The binder covers a mostly helical face of an HMG box domain-containing protein from Daphnia magna. Aliphatic and aromatic side chains make up much of this surface, with a pair of acidic residues along one side. The binder is a nanobody (VHH) of 113 residues, and positions are numbered sequentially along each chain, without an antibody numbering scheme.

Target sequence: MKVKKEWKKLFYVIQRREGFERGIMTPQLALKNYIEIHTGKTITRRSTKLLSNFWESLTEDEKTFWYNVSITKNAGIKEKQKLVDEEIAEISQSLKSMTFDLLSSSSHVLKLPLSQSISSIWLFKSS

Starting binder: DVQLQASGGGSVQAGGSLRLSCVASQNISDMVRVGWYRQVPGSQRERVALIYVDNVRLAGSVEGRFTISRDNAKNSIYLQMNNLKPEDSAVYYCRASSLSNYWGQGTQVTVSS

The two are predicted to dock like this:
């Protein structure tokens, strides 16, 4: 069924977007990575509070350094996410049209909102 | 644990020069921040010169007169102070930071007019 195929397509495109989101560098992660590279040691759970305290001790210009590192790292990821968001919007519109067509062609018209079907996919995505 | 030892302070006439040294007991090449702070009695420590990652940052009041450098092979941080002014008189402390902060004991700089 064509609607089921479009739902599968939406699911995989949303999973692709989540993959890009997981690769987003935060300023604090940029700092963590710098320390790990230069010490040769992994920051463990025991040391996470020390990292947080160090981050909070930074001046605004020091934090800005890591913000700029993260922007540079993320530039390509954000462009890919924009393209995927456009694809999600197009599939969502296609599904909306397909649902409208099914309701319009039925002799027993049920006006169900498309959002109920899409909500199932969004719940699946949030894990 | 890292111990820092600051030295090189002293008395000098205005317009003179001093070179401060700070020697670390352990490797400081992995520090995010190394630098110099100063304090006059009754005031907070103020930042004078800093190497943050690879970037030198100087207080506006010392720009063009002070130079900070580091020698990772000797675990040392230096502050070259030229054209000294009476307002530069303070106790100078070296600092090295990553997850932990380490402070030196301080060395007195006195500039007489």
């Amino acid at each position: 069924m064509k609607v089921k195929k479009e739902w599968k397509k939406l699911f995989y495109v949303i999973q692709r977007r989540e993959g890009f989101e997981r690769g987003i560098m935060t300023p604090q992660l940029a700092l963590k990575n710098y320390i790990e590279i230069h010490t040769g040691k992994t920051i463990t759970r025991r040391s996470t509070k020390l990292l947080s305290n160090f981050w909070e001790s930074l001046t605004e210009d020091e934090k800005t350094f890591w913000y700029n590192v993260s922007i540079t790292k993320n530039a390509g990821i954000k462009e890919k996410q924009k393209l995927v968001d456009e694809e999600i919007a197009e599939i969502s519109q296609s599904l909306k049209s397909m649902t409208f067509d099914l309701l319009s062609s039925s002799s027993h018209v049920l006006k169900l909102p498309l959002s109920q079907s899409i909500s199932s996919i969004w719940l699946f995505k949030s894990s | 644990d890292v111990q820092l030892q600051a030295s090189g302070g002293g008395s000098v006439q205005a317009g003179g020069s001093l070179r401060l040294s700070c020697v670390a007991s352990q490797n400081i090449s992995d520090m995010v921040r190394v630098g110099w702070y100063r304090q006059v009695p009754g005031s907070q420590r103020e930042r004078v010169a800093l190497i943050y990652v690879d970037n030198v940052r100087l207080a506006g009041s010392v720009e063009g007169r002070f130079t900070i450098s580091r020698d990772n092979a000797k675990n040392s941080i230096y502050l070259q102070m030229n054209n000294l002014k009476p307002e530069d008189s303070a106790v100078y402390y070296c600092r090295a930071s990553s997850l932990s902060n380490y402070w030196g004991q301080g060395t007195q700089v006195t500039v007489s007019s």

All structures and binding outcomes here are computed, and none is measured. Each mutant is made from the running best, initially the starting binder, and compared with it.

## Mutant 1: V53Q

Introduced into the binder, V53Q gives a predicted affinity that is compromised. V53 in CDR2 rests against the target's aromatic Y34, F65 and W66, whereas the mutant cannot be placed on the target with confidence. Glutamine is longer and ends in a polar amide, which probably suits these rings less well than a compact hydrocarbon. V53 stays.

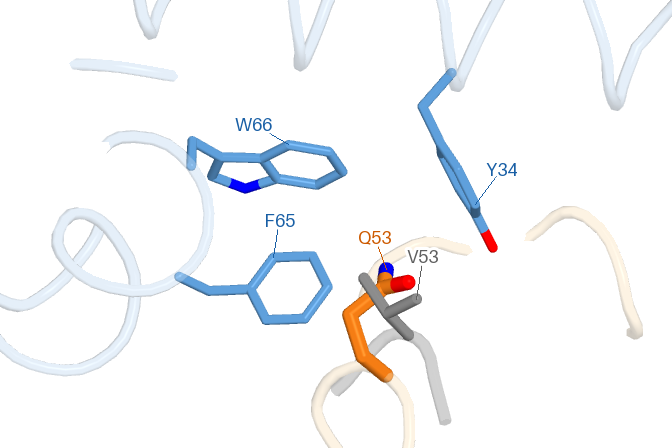
V53Q beside target Y34, F65 and W66, with the old side chain in gray, the new one in orange and the target's residues in blue. Here and below, any dashes link polar atoms that lie close in one sampled model; the text counts only contacts that most of the models share.

## Mutant 2: Y52N

In comparison to the running best, the binder carrying Y52N shows a predicted loss of affinity. Y52 in CDR2 lies against target L58, E62, F65 and W66 and hydrogen-bonds to W66. With asparagine, no reliable binding arrangement emerges. A short, polar side chain may offer too little nonpolar surface for this spot, and Y52 is kept.

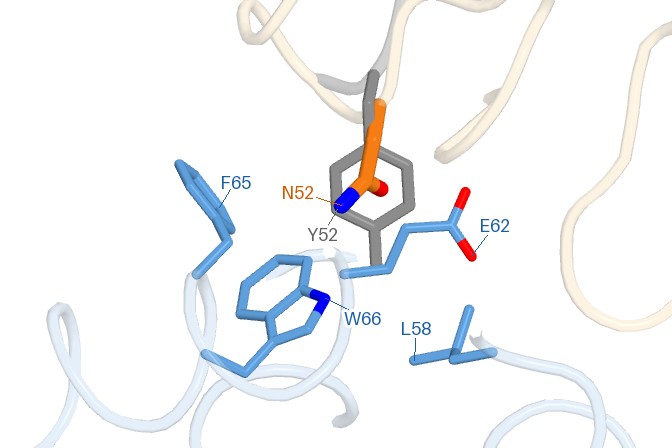
Y52N with target L58, E62, F65 and W66.

## Mutant 3: L99P

What L99P does to modelled binding is weaken it. L99 in CDR3 reaches a hydrophobic patch formed by target I35, I43, L50 and L51, and the proline mutant has no dependable placement. Proline has less reach and restricts the backbone, and either could keep the loop from settling on the patch. The substitution is dropped.

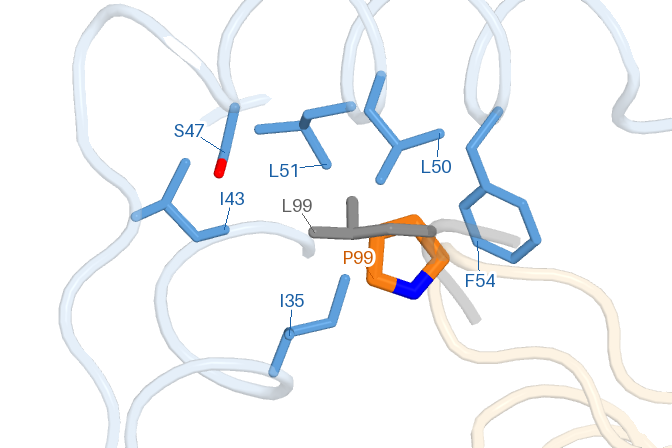
L99P with target I35, I43, S47, L50, L51 and F54.

## Mutant 4: S97R

Predicted affinity following S97R, with the running best as reference, is about maintained. S97 in CDR3 only grazes target F54, while arginine is long enough to lie against the ring. The site apparently has room for a larger residue, but the added contact brings no clear benefit, so S97 remains.

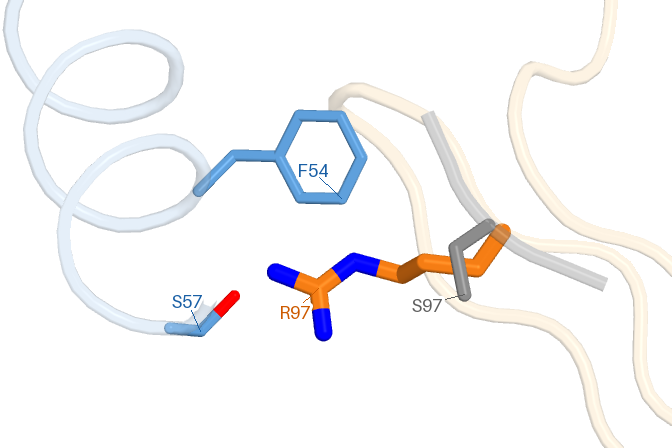
S97R with target F54 and S57.

## Mutant 5: V32T and R57I

Introduced together, V32T and R57I compromise the computed affinity. V32 in CDR1 nestles among target L31, Y34, I35 and F54, and R57 in CDR2 forms a salt bridge with target D61. The mutant's position on the target is uncertain. Threonine brings a hydroxyl into nonpolar surroundings and isoleucine cannot pair with an acid, so either could be responsible. Neither is retained.

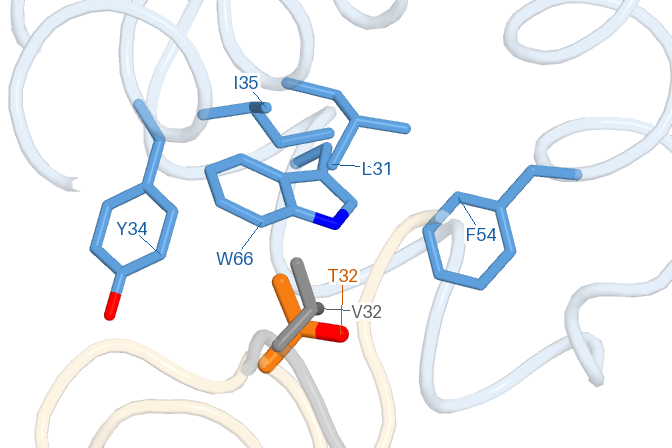
V32T with target L31, Y34, I35, F54 and W66.

## Mutant 6: R33Y

Compared with the running best, the binder carrying R33Y shows essentially no change in predicted affinity. R33 in CDR1 makes a salt bridge with target E62. Tyrosine trades this for packing against F54, L58 and E62 and a hydrogen bond to W66. Meanwhile, binder D30 loses touch with target H38, binder V32 with target F54, and binder Y52 with target L58. Gains and losses seem to cancel, and R33 stays.

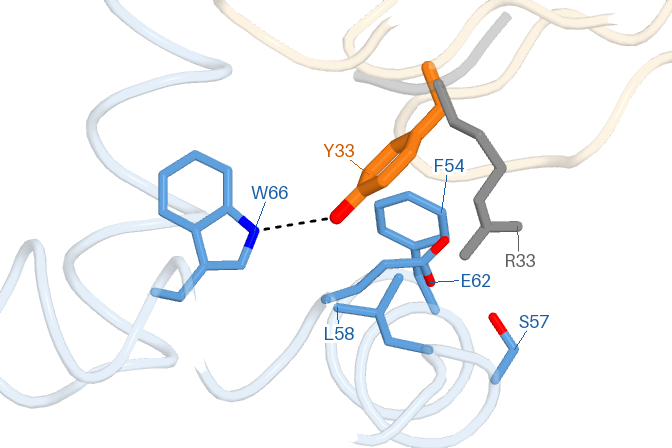
R33Y with target F54, S57, L58, E62 and W66.

## Mutant 7: L99I

What L99I does to predicted binding is strengthen it. Leucine touches target I35, I43, L50 and L51, whereas isoleucine keeps only L50 and L51, so the contacts do not explain the gain. Isoleucine is similarly hydrophobic but branches closer to the backbone, which might favor a useful shape of CDR3. This mutant becomes the running best.

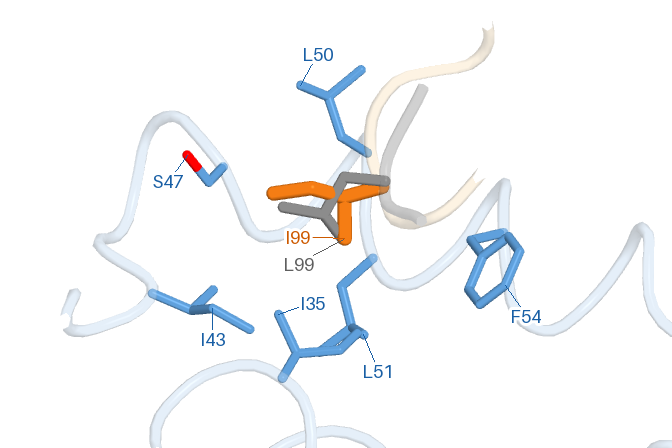
L99I with target I35, I43, S47, L50, L51 and F54.

## Mutant 8: D30E and L50M

Following D30E and L50M, computed affinity decreases relative to the running best. D30 in CDR1 sits against target H38 and T39, and the longer glutamate retains only T39. The binder's L50 in CDR2 just brushes target E62, and methionine there makes no consistent contact. Both substitutions are chemically conservative, yet each gives up a little contact. Their effects cannot be separated, and both are discarded.

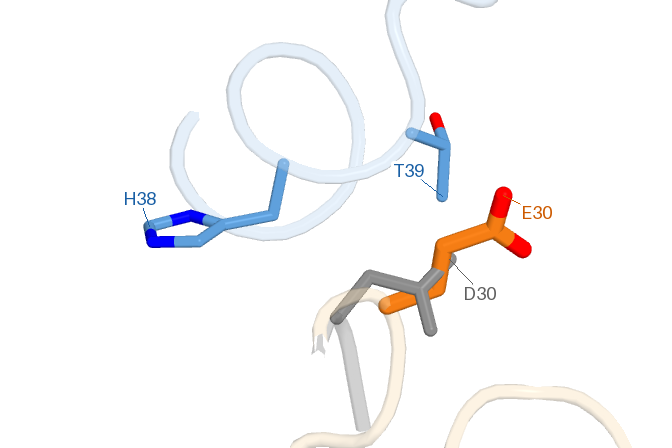
D30E with target H38 and T39.

## Mutant 9: R57Y and I99F

Introduced into the binder, R57Y and I99F give a predicted affinity that is severely compromised. Binder R57 holds target D61 through a salt bridge and a hydrogen bond to its backbone, while binder I99 leans on target L50 and L51. The mutant finds no convincing placement. Tyrosine removes the positive charge, and a rigid phenylalanine ring may fit the aliphatic patch poorly, but neither is tested alone. The running best stands.

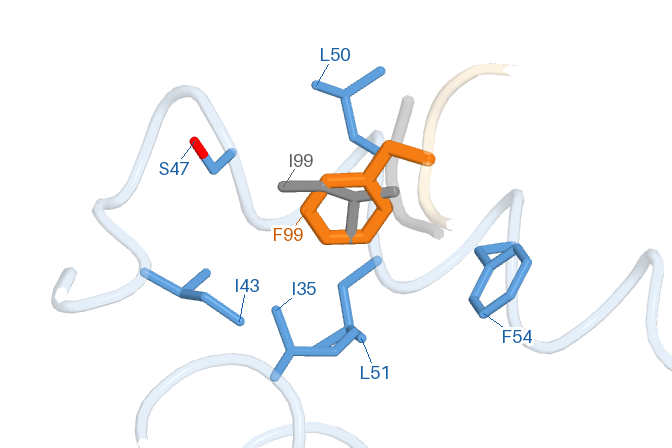
I99F with target I35, I43, S47, L50, L51 and F54.

## Mutant 10: Y52L and I99M

In comparison to the running best, the binder carrying Y52L and I99M shows a gain in predicted affinity. L52 still touches target E62 and F65 but gives up tyrosine's contact with L58 and both its packing and its hydrogen bond with W66. The long, flexible M99 covers target I35 and I43 as well as L50 and L51.

CDR1 changes its contacts too. Binder S29 gains a backbone hydrogen bond to target H38, and binder R33 gains hydrogen bonds to the side chain and backbone of target S57, while binder D30 leaves H38. The pair may let the binder seat itself differently, though this mutant alone cannot apportion the credit. Both substitutions are carried forward.

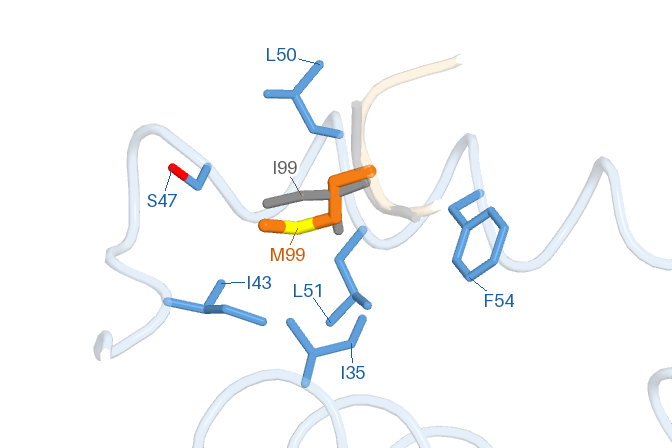
I99M with target I35, I43, S47, L50, L51 and F54.

## Mutant 11: S98H

What S98H does to modelled binding is weaken it greatly. S98 in CDR3 makes only glancing contact with target I35 and F54. Histidine presses against I35, and binder S97 now meets F54. However, binder M99 loses I35, and the hydrogen bonds from binder S29 to target H38 and from binder R33 to the target S57 backbone disappear. The bulkier ring probably displaces its neighbor and shifts the interface. S98 is kept.

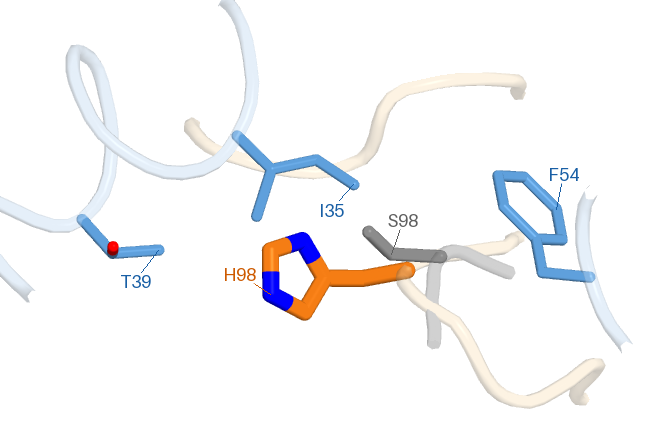
S98H with target I35, T39 and F54.

## Mutant 12: L50H and L52P

Predicted affinity following L50H and L52P falls sharply from that of the running best. The binder's L50 and L52 both rest on target E62, and L52 also on F65. No trustworthy arrangement is found for the mutant. Proline could distort the strand leading into CDR2, and histidine puts a polar ring in place of a hydrocarbon, so the cause may be either or both. The leucines remain.

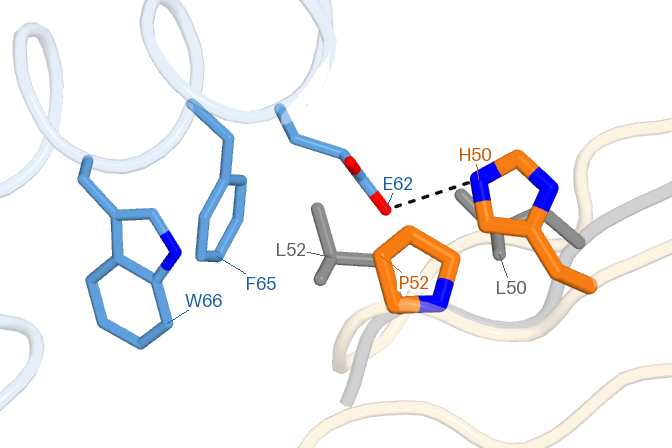
L52P and L50H with target E62, F65 and W66.

## Mutant 13: R33S and S97I

Introduced together, R33S and S97I give a computed affinity that is heavily compromised. Binder R33 hydrogen-bonds to target S57 and pairs with E62, while binder S97 scarcely reaches target F54. The mutant cannot be positioned reliably. Serine supplies neither arginine's charge nor the packing that tyrosine offered in its place, making R33S a plausible cause, although a branched residue at 97 may also interfere. Neither is adopted.

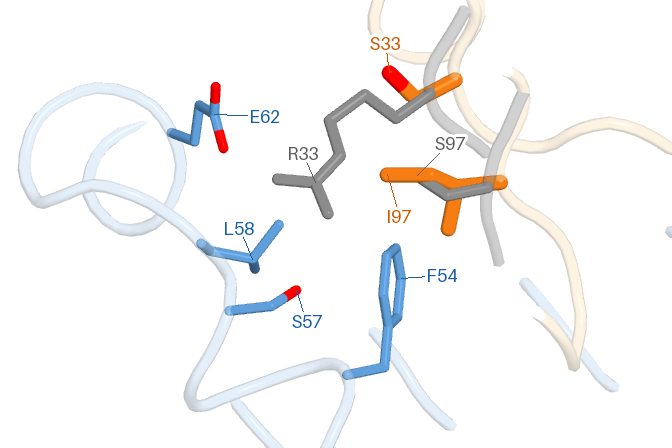
R33S and S97I laid onto the earlier design's pose, with target F54, S57, L58 and E62.

## Mutant 14: L52Y

Compared with the running best, the binder carrying the reversion L52Y shows a loss of predicted affinity. Beyond leucine's contacts with target E62 and F65, tyrosine regains L58 and W66, including the hydrogen bond, and binder D30 returns to target H38. Yet binder S29 loses its hydrogen bond to H38, and binder R33 loses those to target S57.

This mutant isolates position 52: with M99 present, leucine is favored despite touching less of the target. The smaller side chain likely lets CDR1 make its hydrogen bonds. L52 stays.

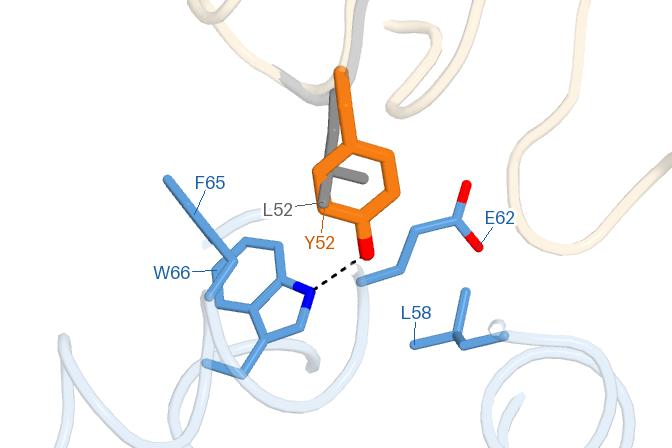
L52Y with target L58, E62, F65 and W66.

## Mutant 15: V53P and N55G

What V53P and N55G do to predicted binding is strengthen it. In CDR2, P53 keeps valine's contacts with target Y34, F65 and W66, while G55 gives up asparagine's contact with F65. Binder D54 gains a hydrogen bond to the backbone of target F65, binder V32 reaches target W66, and binder R33 lies against target L58. Binder L52 leaves F65, and the bond between binder S29 and target H38 is lost.

Proline is compact and nonpolar, and glycine permits tight turns, so together they may reshape CDR2 to fit the aromatic cluster. Neither can be credited alone, and both enter the running best.

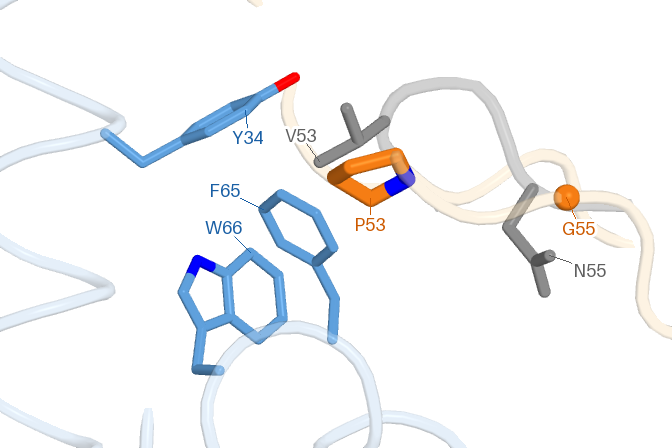
V53P and N55G with target Y34, F65 and W66.

## Mutant 16: V32Y

Modelled affinity following V32Y, with the running best as reference, decreases steeply. V32 in CDR1 is surrounded by target Y34, I35, F54 and W66, and the tyrosine mutant has no credible placement. A space that fits valine is probably too tight for a large ring with a hydroxyl. V32 is retained.

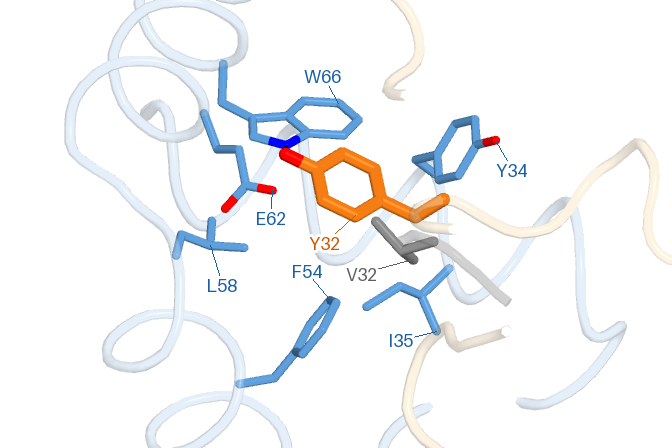
V32Y with target Y34, I35, F54, L58, E62 and W66.

## The final design and its interface

The overall best is mutant 15, which differs from the starting binder by Y52L, V53P, N55G and L99M. Its predicted binding is far better than that of the start, although the modelled interface is only moderately confident.

Final binder: DVQLQASGGGSVQAGGSLRLSCVASQNISDMVRVGWYRQVPGSQRERVALILPDGVRLAGSVEGRFTISRDNAKNSIYLQMNNLKPEDSAVYYCRASSMSNYWGQGTQVTVSS

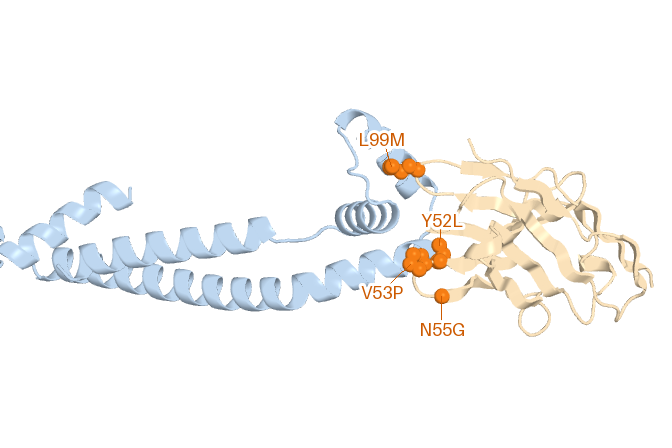
The final complex, with the target in pale blue, the binder in pale orange and the side chains that differ from the start as orange spheres.

The predictions favor compact, nonpolar side chains against the target's Y34, I35, F54, F65 and W66, supplied by binder V32 and P53, the latter paired with G55 in the loop. Leucine is preferred to tyrosine at 52, and binder D54 adds a hydrogen bond to the F65 backbone. The target's I35, I43, L50 and L51 patch suits a nonpolar chain such as methionine or isoleucine at 99, with a small serine beside it at 98.

The acidic D61 and E62 are met by binder R33, R57 and the framework residue R47. Tyrosine can stand in at 33 in the starting binder, both mutants that replace R57 fare worse but carry a second substitution, and R47 is untested.

The substitutions to avoid on these predictions are a large ring at 32, histidine at 98, a polar amide at 52 or 53, and proline at 99. Added contact at one position is not in itself favored, particularly when neighboring residues lose theirs.